# Designing an antibody Fv against a Lactobacillaceae iron chaperone

The site on this iron chaperone posed a problem of mixed chemistry. Its largely helical surface interleaved acidic side chains with lysines and hydrophobic patches, and a binder had to bury the nonpolar parts without leaving charged groups stranded. All structures and outcomes here were computed rather than measured, with each effect resting on an assessment of the predicted interface.

Target sequence: MKKNIEINNYINNLEEVSDQELAKHVRKIFFDNLPDDCEEKISYQMPGYYLNGPVIYFAIAAKHVGIYPTPAGVEAAVDQGLLDGYKYSKGAIQIPKNDPQFDSLIVKIIKLRVAQKIEE

Starting Fv: VH: QVQLVQSGAEVKKPGASVKVSCKASGYTFRSLYIHWVRQAPGQGLEWMGTIVAYVDLTNYAQKFQGRVSMTRDTSTSTVYMELSSLRYEDTAVYYCARQTWIFDKSKNRLHKIVMAYWGQGTLVTVSS VL: QSVLTQPASVSGSPGQSITISCTGTSSDGGVLDYVSWYQQHPGKAPKLMIYEVSNRASGVSSRFSGSKSGNTASLTISGLQAEDEADYYCFSRLTAGRRVFGGGTKLTVL

Binder residues carry H: for the heavy chain or L: for the light chain, and target residues have no prefix. Numbering runs sequentially along each chain and follows no antibody scheme. Each mutation was made on the working design, the best one up to that point, and compared with it.

## 1. H:N59D

H:N59, in CDR-H2, hydrogen-bonded to the backbone of D79. Its replacement by aspartate was predicted to be a large regression from the starting design, and was dropped.

The complex could no longer be modelled with confidence. Aspartate lacks the amide's hydrogen-bond donor and brought a negative charge close to D79, and either change could have been responsible.

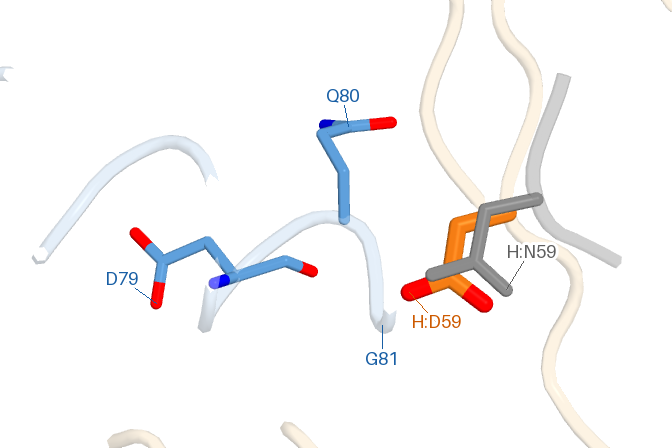
H:N59D is shown near D79, Q80 and G81, with the old side chain in gray, the new one in orange and target residues in blue. Each close-up shows one of several predicted models, with close polar atoms joined by dashes; some don't hold up in repeat predictions, and the text doesn't count them.

## 2. L:R99D

L:R99, in CDR-L3, lay against D79. Reversing its charge with aspartate sharply reduced predicted target engagement, and the working design stayed unchanged.

No reliable binding arrangement emerged. The likely cause was repulsion between the new carboxylate and D79.

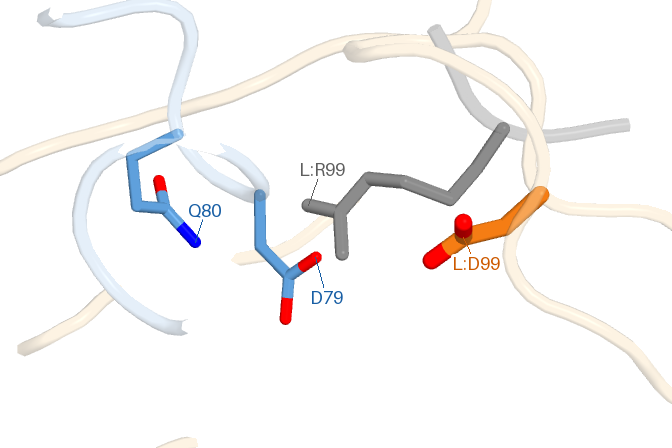
L:R99D is shown with D79 and Q80.

## 3. H:K112R

H:K112, in CDR-H3, formed salt bridges with E75 and D79. With arginine installed, the Fv was predicted to be an equivalent binder, so lysine stayed.

Arginine paired with D79 but not E75, while L:R99 gained a salt bridge to D79. Hydrogen bonds also shifted: H:Y33 gained one to D79, H:N59 switched from D79 to Q80, and H:T50 lost its bond to Q80. The retained positive charge and rearranged contacts may have offset the losses.

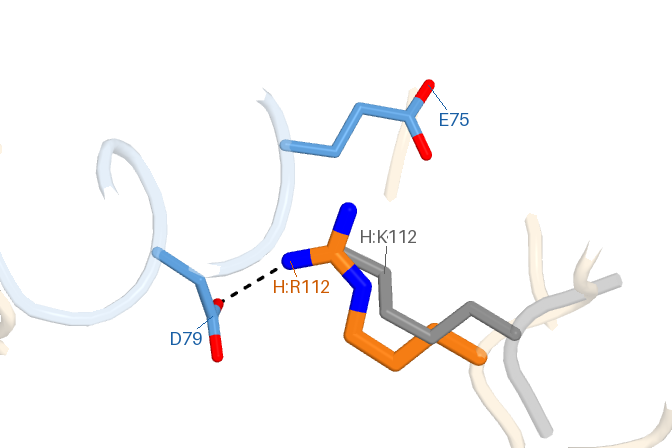
H:K112R is shown beside E75 and D79.

## 4. H:R30H

H:R30, in CDR-H1, packed against I118. Histidine here brought no appreciable predicted change from the working design and was not kept.

The ring also rested on I118, suggesting that a sizeable side chain could serve without a full positive charge. H:T50 again lost its bond to Q80, and H:N59 moved to the Q80 backbone.

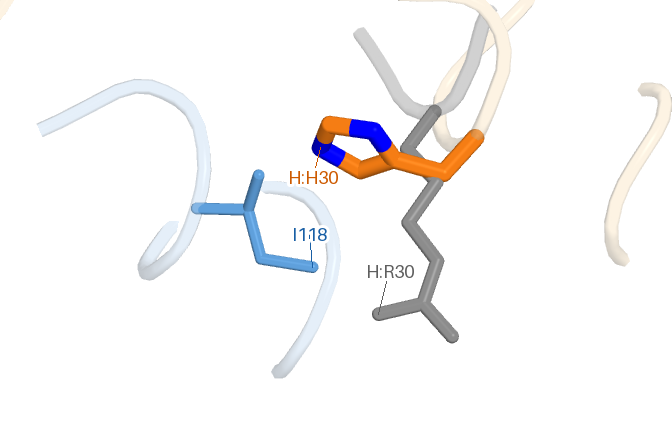
H:R30H is shown next to I118.

## 5. H:Y33P

H:Y33, in CDR-H1, hydrogen-bonded to Q80. After mutation to proline, predicted engagement was comparable to that of the working design, which kept its tyrosine.

Proline only grazed D79 and Q80, and H:R30 left I118. However, H:N59 gained hydrogen bonds to Q80 and H:S31 packed against A115. The tyrosine's bond seemed dispensable, perhaps because another polar group could satisfy Q80.

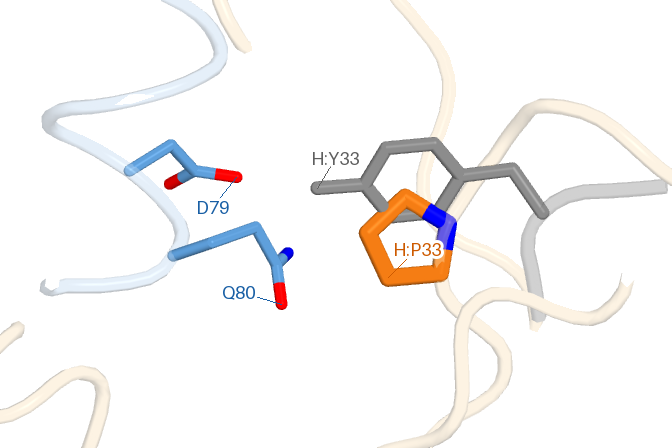
H:Y33P is shown with D79 and Q80.

## 6. L:A96P

L:A96, in CDR-L3, had no consistent contact with the target. With proline in its place, the Fv was predicted to be a superior binder, and it became the working design.

The ring packed against V78, and neighbouring L:G97 gained a backbone-to-backbone hydrogen bond with that same residue. Proline restricts backbone rotation, so it may have held the loop in a suitable shape while adding a compact nonpolar contact.

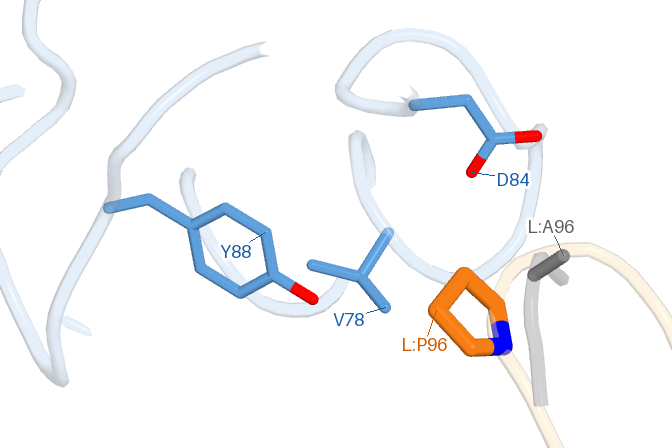
L:A96P is shown with V78, D84 and Y88.

## 7. L:R93N

L:R93, in CDR-L3, formed salt bridges with E75 and D79 and packed against V78 and D79. Asparagine here was a large predicted regression from the working design and was discarded.

The model gave no dependable placement of the Fv. A short, neutral amide probably could supply neither the reach nor the charge that this acidic patch favored.

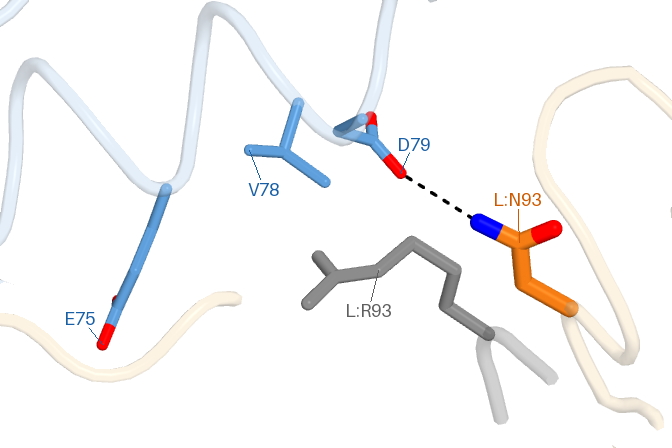
L:R93N is shown near E75, V78 and D79.

## 8. H:S31E

H:S31, in CDR-H1, only brushed E119. Mutation to glutamate left predicted engagement about level with the working design and was not carried forward.

The longer side chain packed against A115 and I118, while H:Y54 lost contact with V114. Any benefit from the new packing may have been cancelled by that loss or by placing an acid near E119.

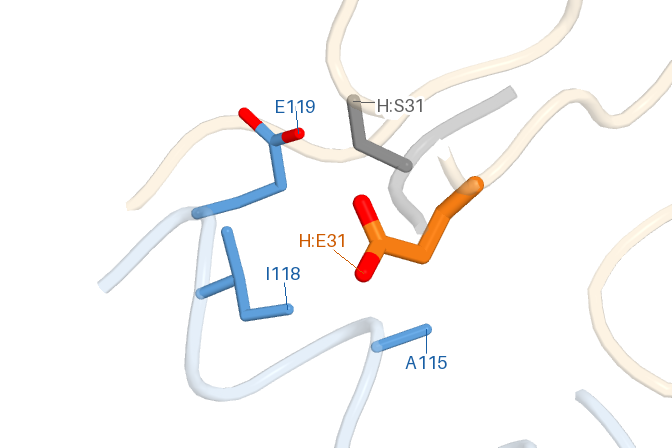
H:S31E is shown with A115, I118 and E119.

## 9. H:R30T

H:R30, still in contact with I118, was next changed to threonine. The result was predicted to be a far inferior binder, so arginine stayed.

No confident complex was obtained. Threonine is shorter than arginine or histidine and branches near the backbone, which may have limited its reach or disturbed CDR-H1. Loss of I118 packing alone was a weak explanation, since design 5 had tolerated it.

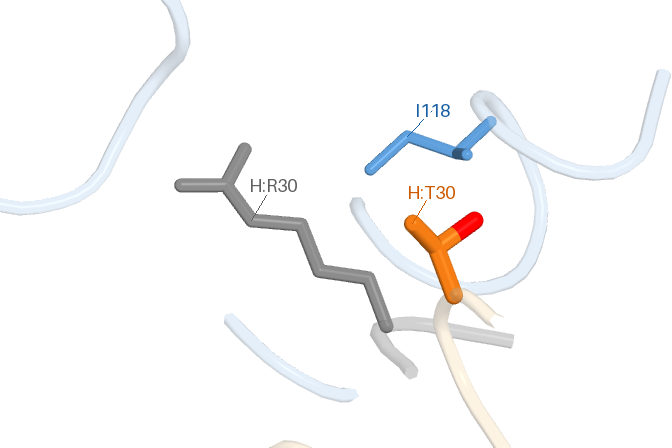
H:R30T is shown near I118, with the variant laid onto the earlier design's pose.

## 10. L:R93I

L:R93, which paired with E75 and D79 and lay against V78, was changed to isoleucine. This was a large predicted step back from the working design and was not retained.

The binding arrangement was again uncertain. Isoleucine could in principle suit V78, but offered nothing to the carboxylates. Together with the asparagine result, this suggested a need for a long, positively charged side chain.

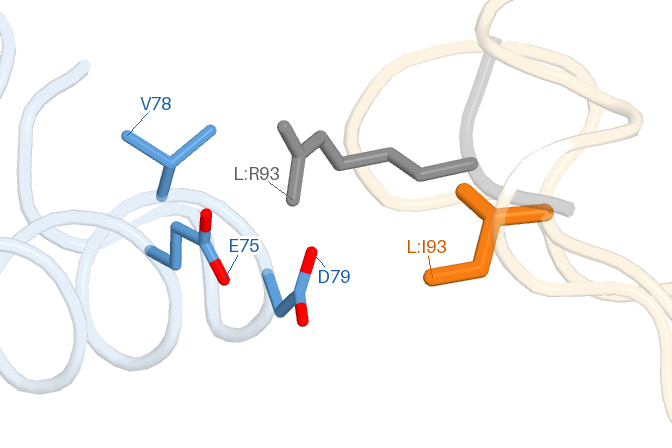
L:R93I is shown beside E75, V78 and D79.

## 11. H:S31K

H:S31, with its marginal contact to E119, was changed to lysine. Predicted engagement improved, and the mutation joined L:A96P in the working design.

Lysine packed against I118. Glutamate had done so too without a gain, so charge may have made the difference. A positive group would suit the region around E119, although no salt bridge was seen.

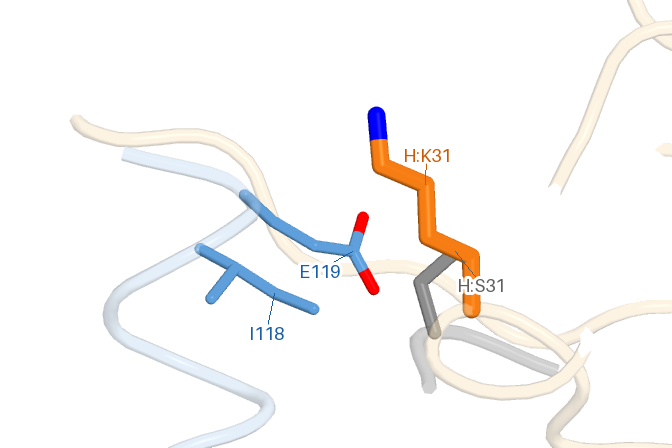
H:S31K is shown with I118 and E119.

## 12. H:T50A

H:T50, in CDR-H2, hydrogen-bonded to Q80. With alanine installed, the Fv was predicted to bind far less well, and threonine was kept.

The complex could not be placed reliably. Alanine removed the hydroxyl, but designs 3 to 5 had lost the same bond at no evident cost. The contacts therefore did not fully explain the result, and threonine may also have supported the surrounding binder structure.

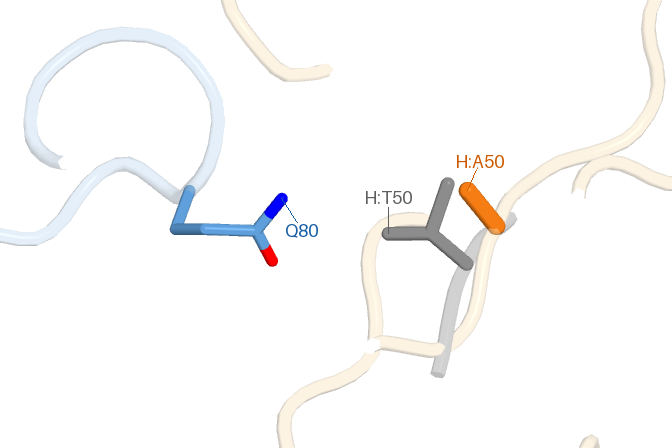
H:T50A is shown next to Q80.

## 13. L:P96L

L:P96, introduced in design 6, packed against V78. Exchanging it for leucine was a large predicted regression, so proline remained.

Leucine lay against D84 instead of V78, and its backbone hydrogen-bonded to D84. Heavy-chain contacts shifted too, with H:T50 losing Q80 and H:L57 losing L112. A bulkier, less constrained residue probably repositioned the loop, suggesting that proline's shape mattered more than hydrophobicity alone.

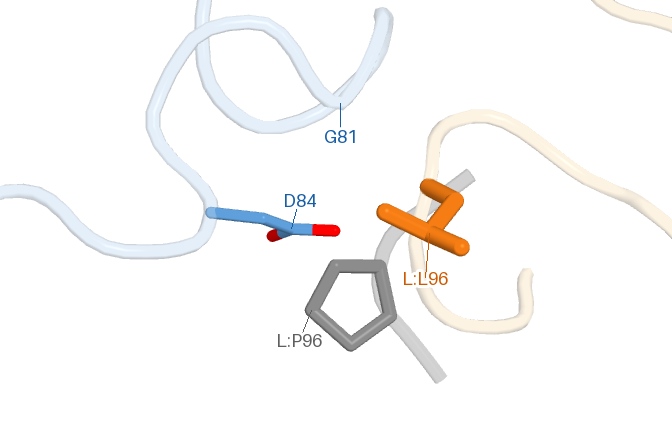
L:P96L is shown near G81 and D84, with the old binder laid onto the new pose.

## 14. L:R99F

In the working design, L:R99 packed against D79 and hydrogen-bonded to its backbone. Phenylalanine here improved predicted engagement and was carried forward alongside L:A96P and H:S31K.

The ring kept the packing against D79 without the hydrogen bond, and H:L57 gained contact with K108. Given the earlier aspartate result, this position seemed to favor bulk and disfavor negative charge. A positive charge may have been redundant because H:K112 and L:R93 already paired with D79.

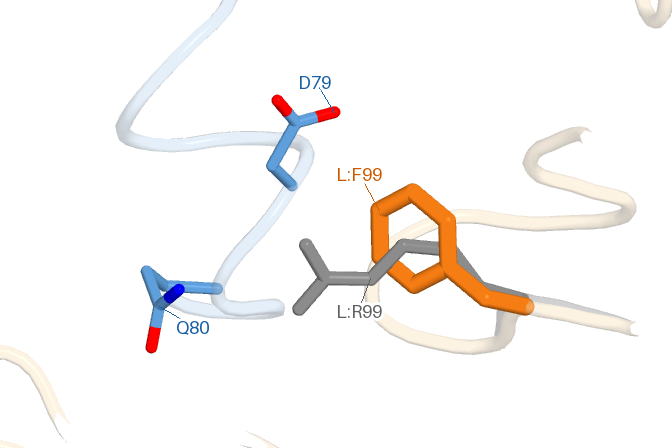
L:R99F is shown with D79 and Q80.

## 15. H:N59G

H:N59 hydrogen-bonded to the D79 backbone and now also packed against Q80. With glycine there, the Fv was predicted to be a much poorer binder, and asparagine stayed.

Glycine made no consistent target contact. H:V52 gained packing against Q80, but H:T50 lost its bond to Q80 and H:L57 left L112. As aspartate had also fared badly, the neutral amide appeared important for engaging D79 and Q80.

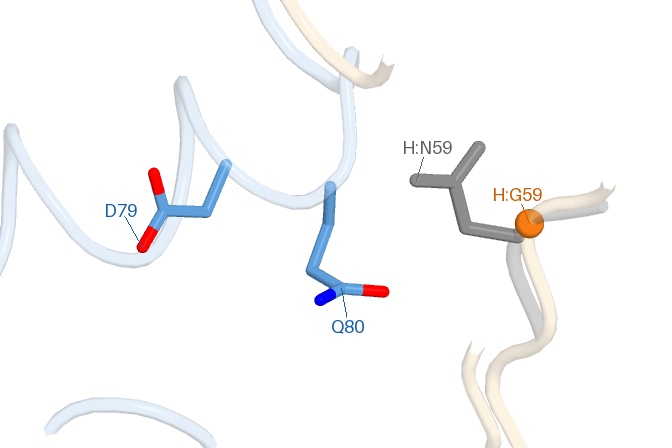
H:N59G is shown beside D79 and Q80.

## 16. L:G97I

L:G97, in CDR-L3, hydrogen-bonded to V78 through the two backbones. Mutation to isoleucine was a large predicted regression from the working design and was dropped.

No trustworthy arrangement was found. Glycine permits close approach and unusual backbone angles, so a branched side chain probably crowded the target or distorted the turn.

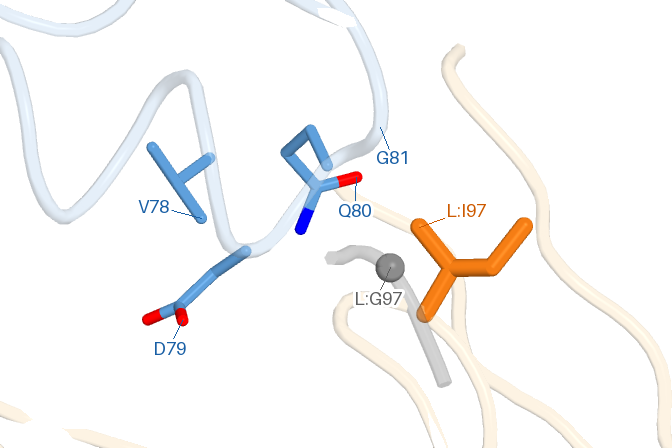
L:G97I is shown with V78, D79, Q80 and G81.

## 17. H:Y54L

H:Y54, in CDR-H2, packed against K111 and V114. With leucine, predicted engagement was comparable to that of the working design, and tyrosine was retained.

Leucine kept V114 and exchanged K111 for A115, while H:K31 gained contact with E119. Nonpolar packing apparently sufficed here without an aromatic ring.

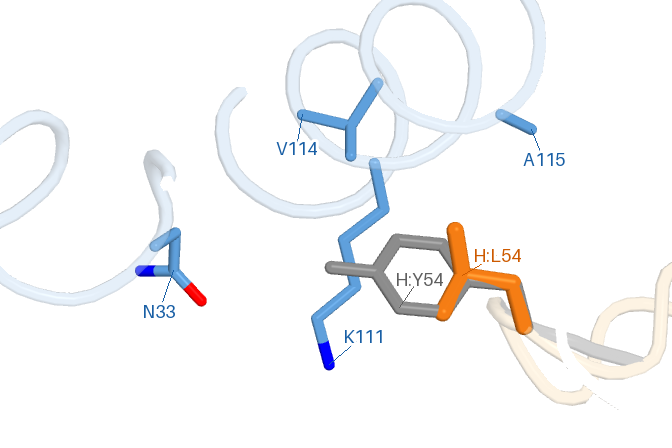
H:Y54L is shown with N33, K111, V114 and A115.

## The final design

The best design was number 14, which combined H:S31K, L:A96P and L:R99F. It was predicted to be far better than the starting Fv, and its interface was modelled with confidence.

Final Fv: VH: QVQLVQSGAEVKKPGASVKVSCKASGYTFRKLYIHWVRQAPGQGLEWMGTIVAYVDLTNYAQKFQGRVSMTRDTSTSTVYMELSSLRYEDTAVYYCARQTWIFDKSKNRLHKIVMAYWGQGTLVTVSS VL: QSVLTQPASVSGSPGQSITISCTGTSSDGGVLDYVSWYQQHPGKAPKLMIYEVSNRASGVSSRFSGSKSGNTASLTISGLQAEDEADYYCFSRLTPGRFVFGGGTKLTVL

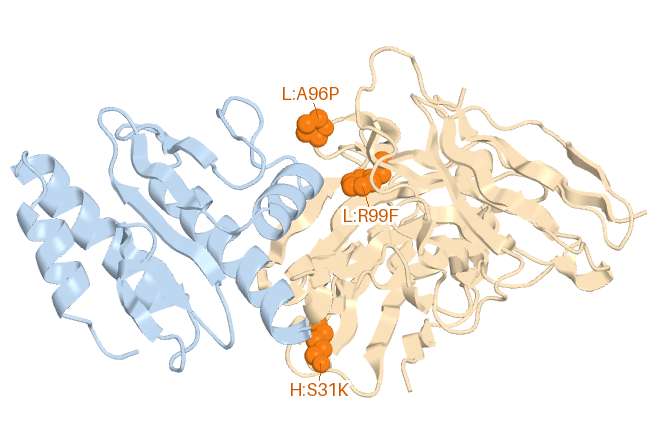
The whole final complex is shown with the target in pale blue, the binder in pale orange and the side chains that differ from the start as orange spheres.

## What the predictions favored at this site

The predictions favored long, positive side chains facing E75 and D79: arginine at L:93, and lysine or arginine at H:112. Around these, they favored proline at L:96 against V78, glycine at L:97 for the backbone bond, and phenylalanine at L:99 against D79. Asparagine at H:59 and threonine at H:50 were preferred near Q80, whereas H:33 tolerated proline.

Near I118, the predictions favored arginine or histidine at H:30 and lysine at H:31. H:54 accepted tyrosine or leucine against V114. Other contacts went untested by mutation: H:V52, H:V55 and H:L57 covered the L112 region, H:R98 and H:T100 bonded to E119, and H:W101, H:F103 and H:L110 packed along the stretch from Q116 to E120.

The changes predicted to be worth avoiding were new acids beside D79, neutral replacements for L:R93, bulky aliphatic residues at L:96 or L:97, and trimming H:R30, H:T50 or H:N59 to small side chains.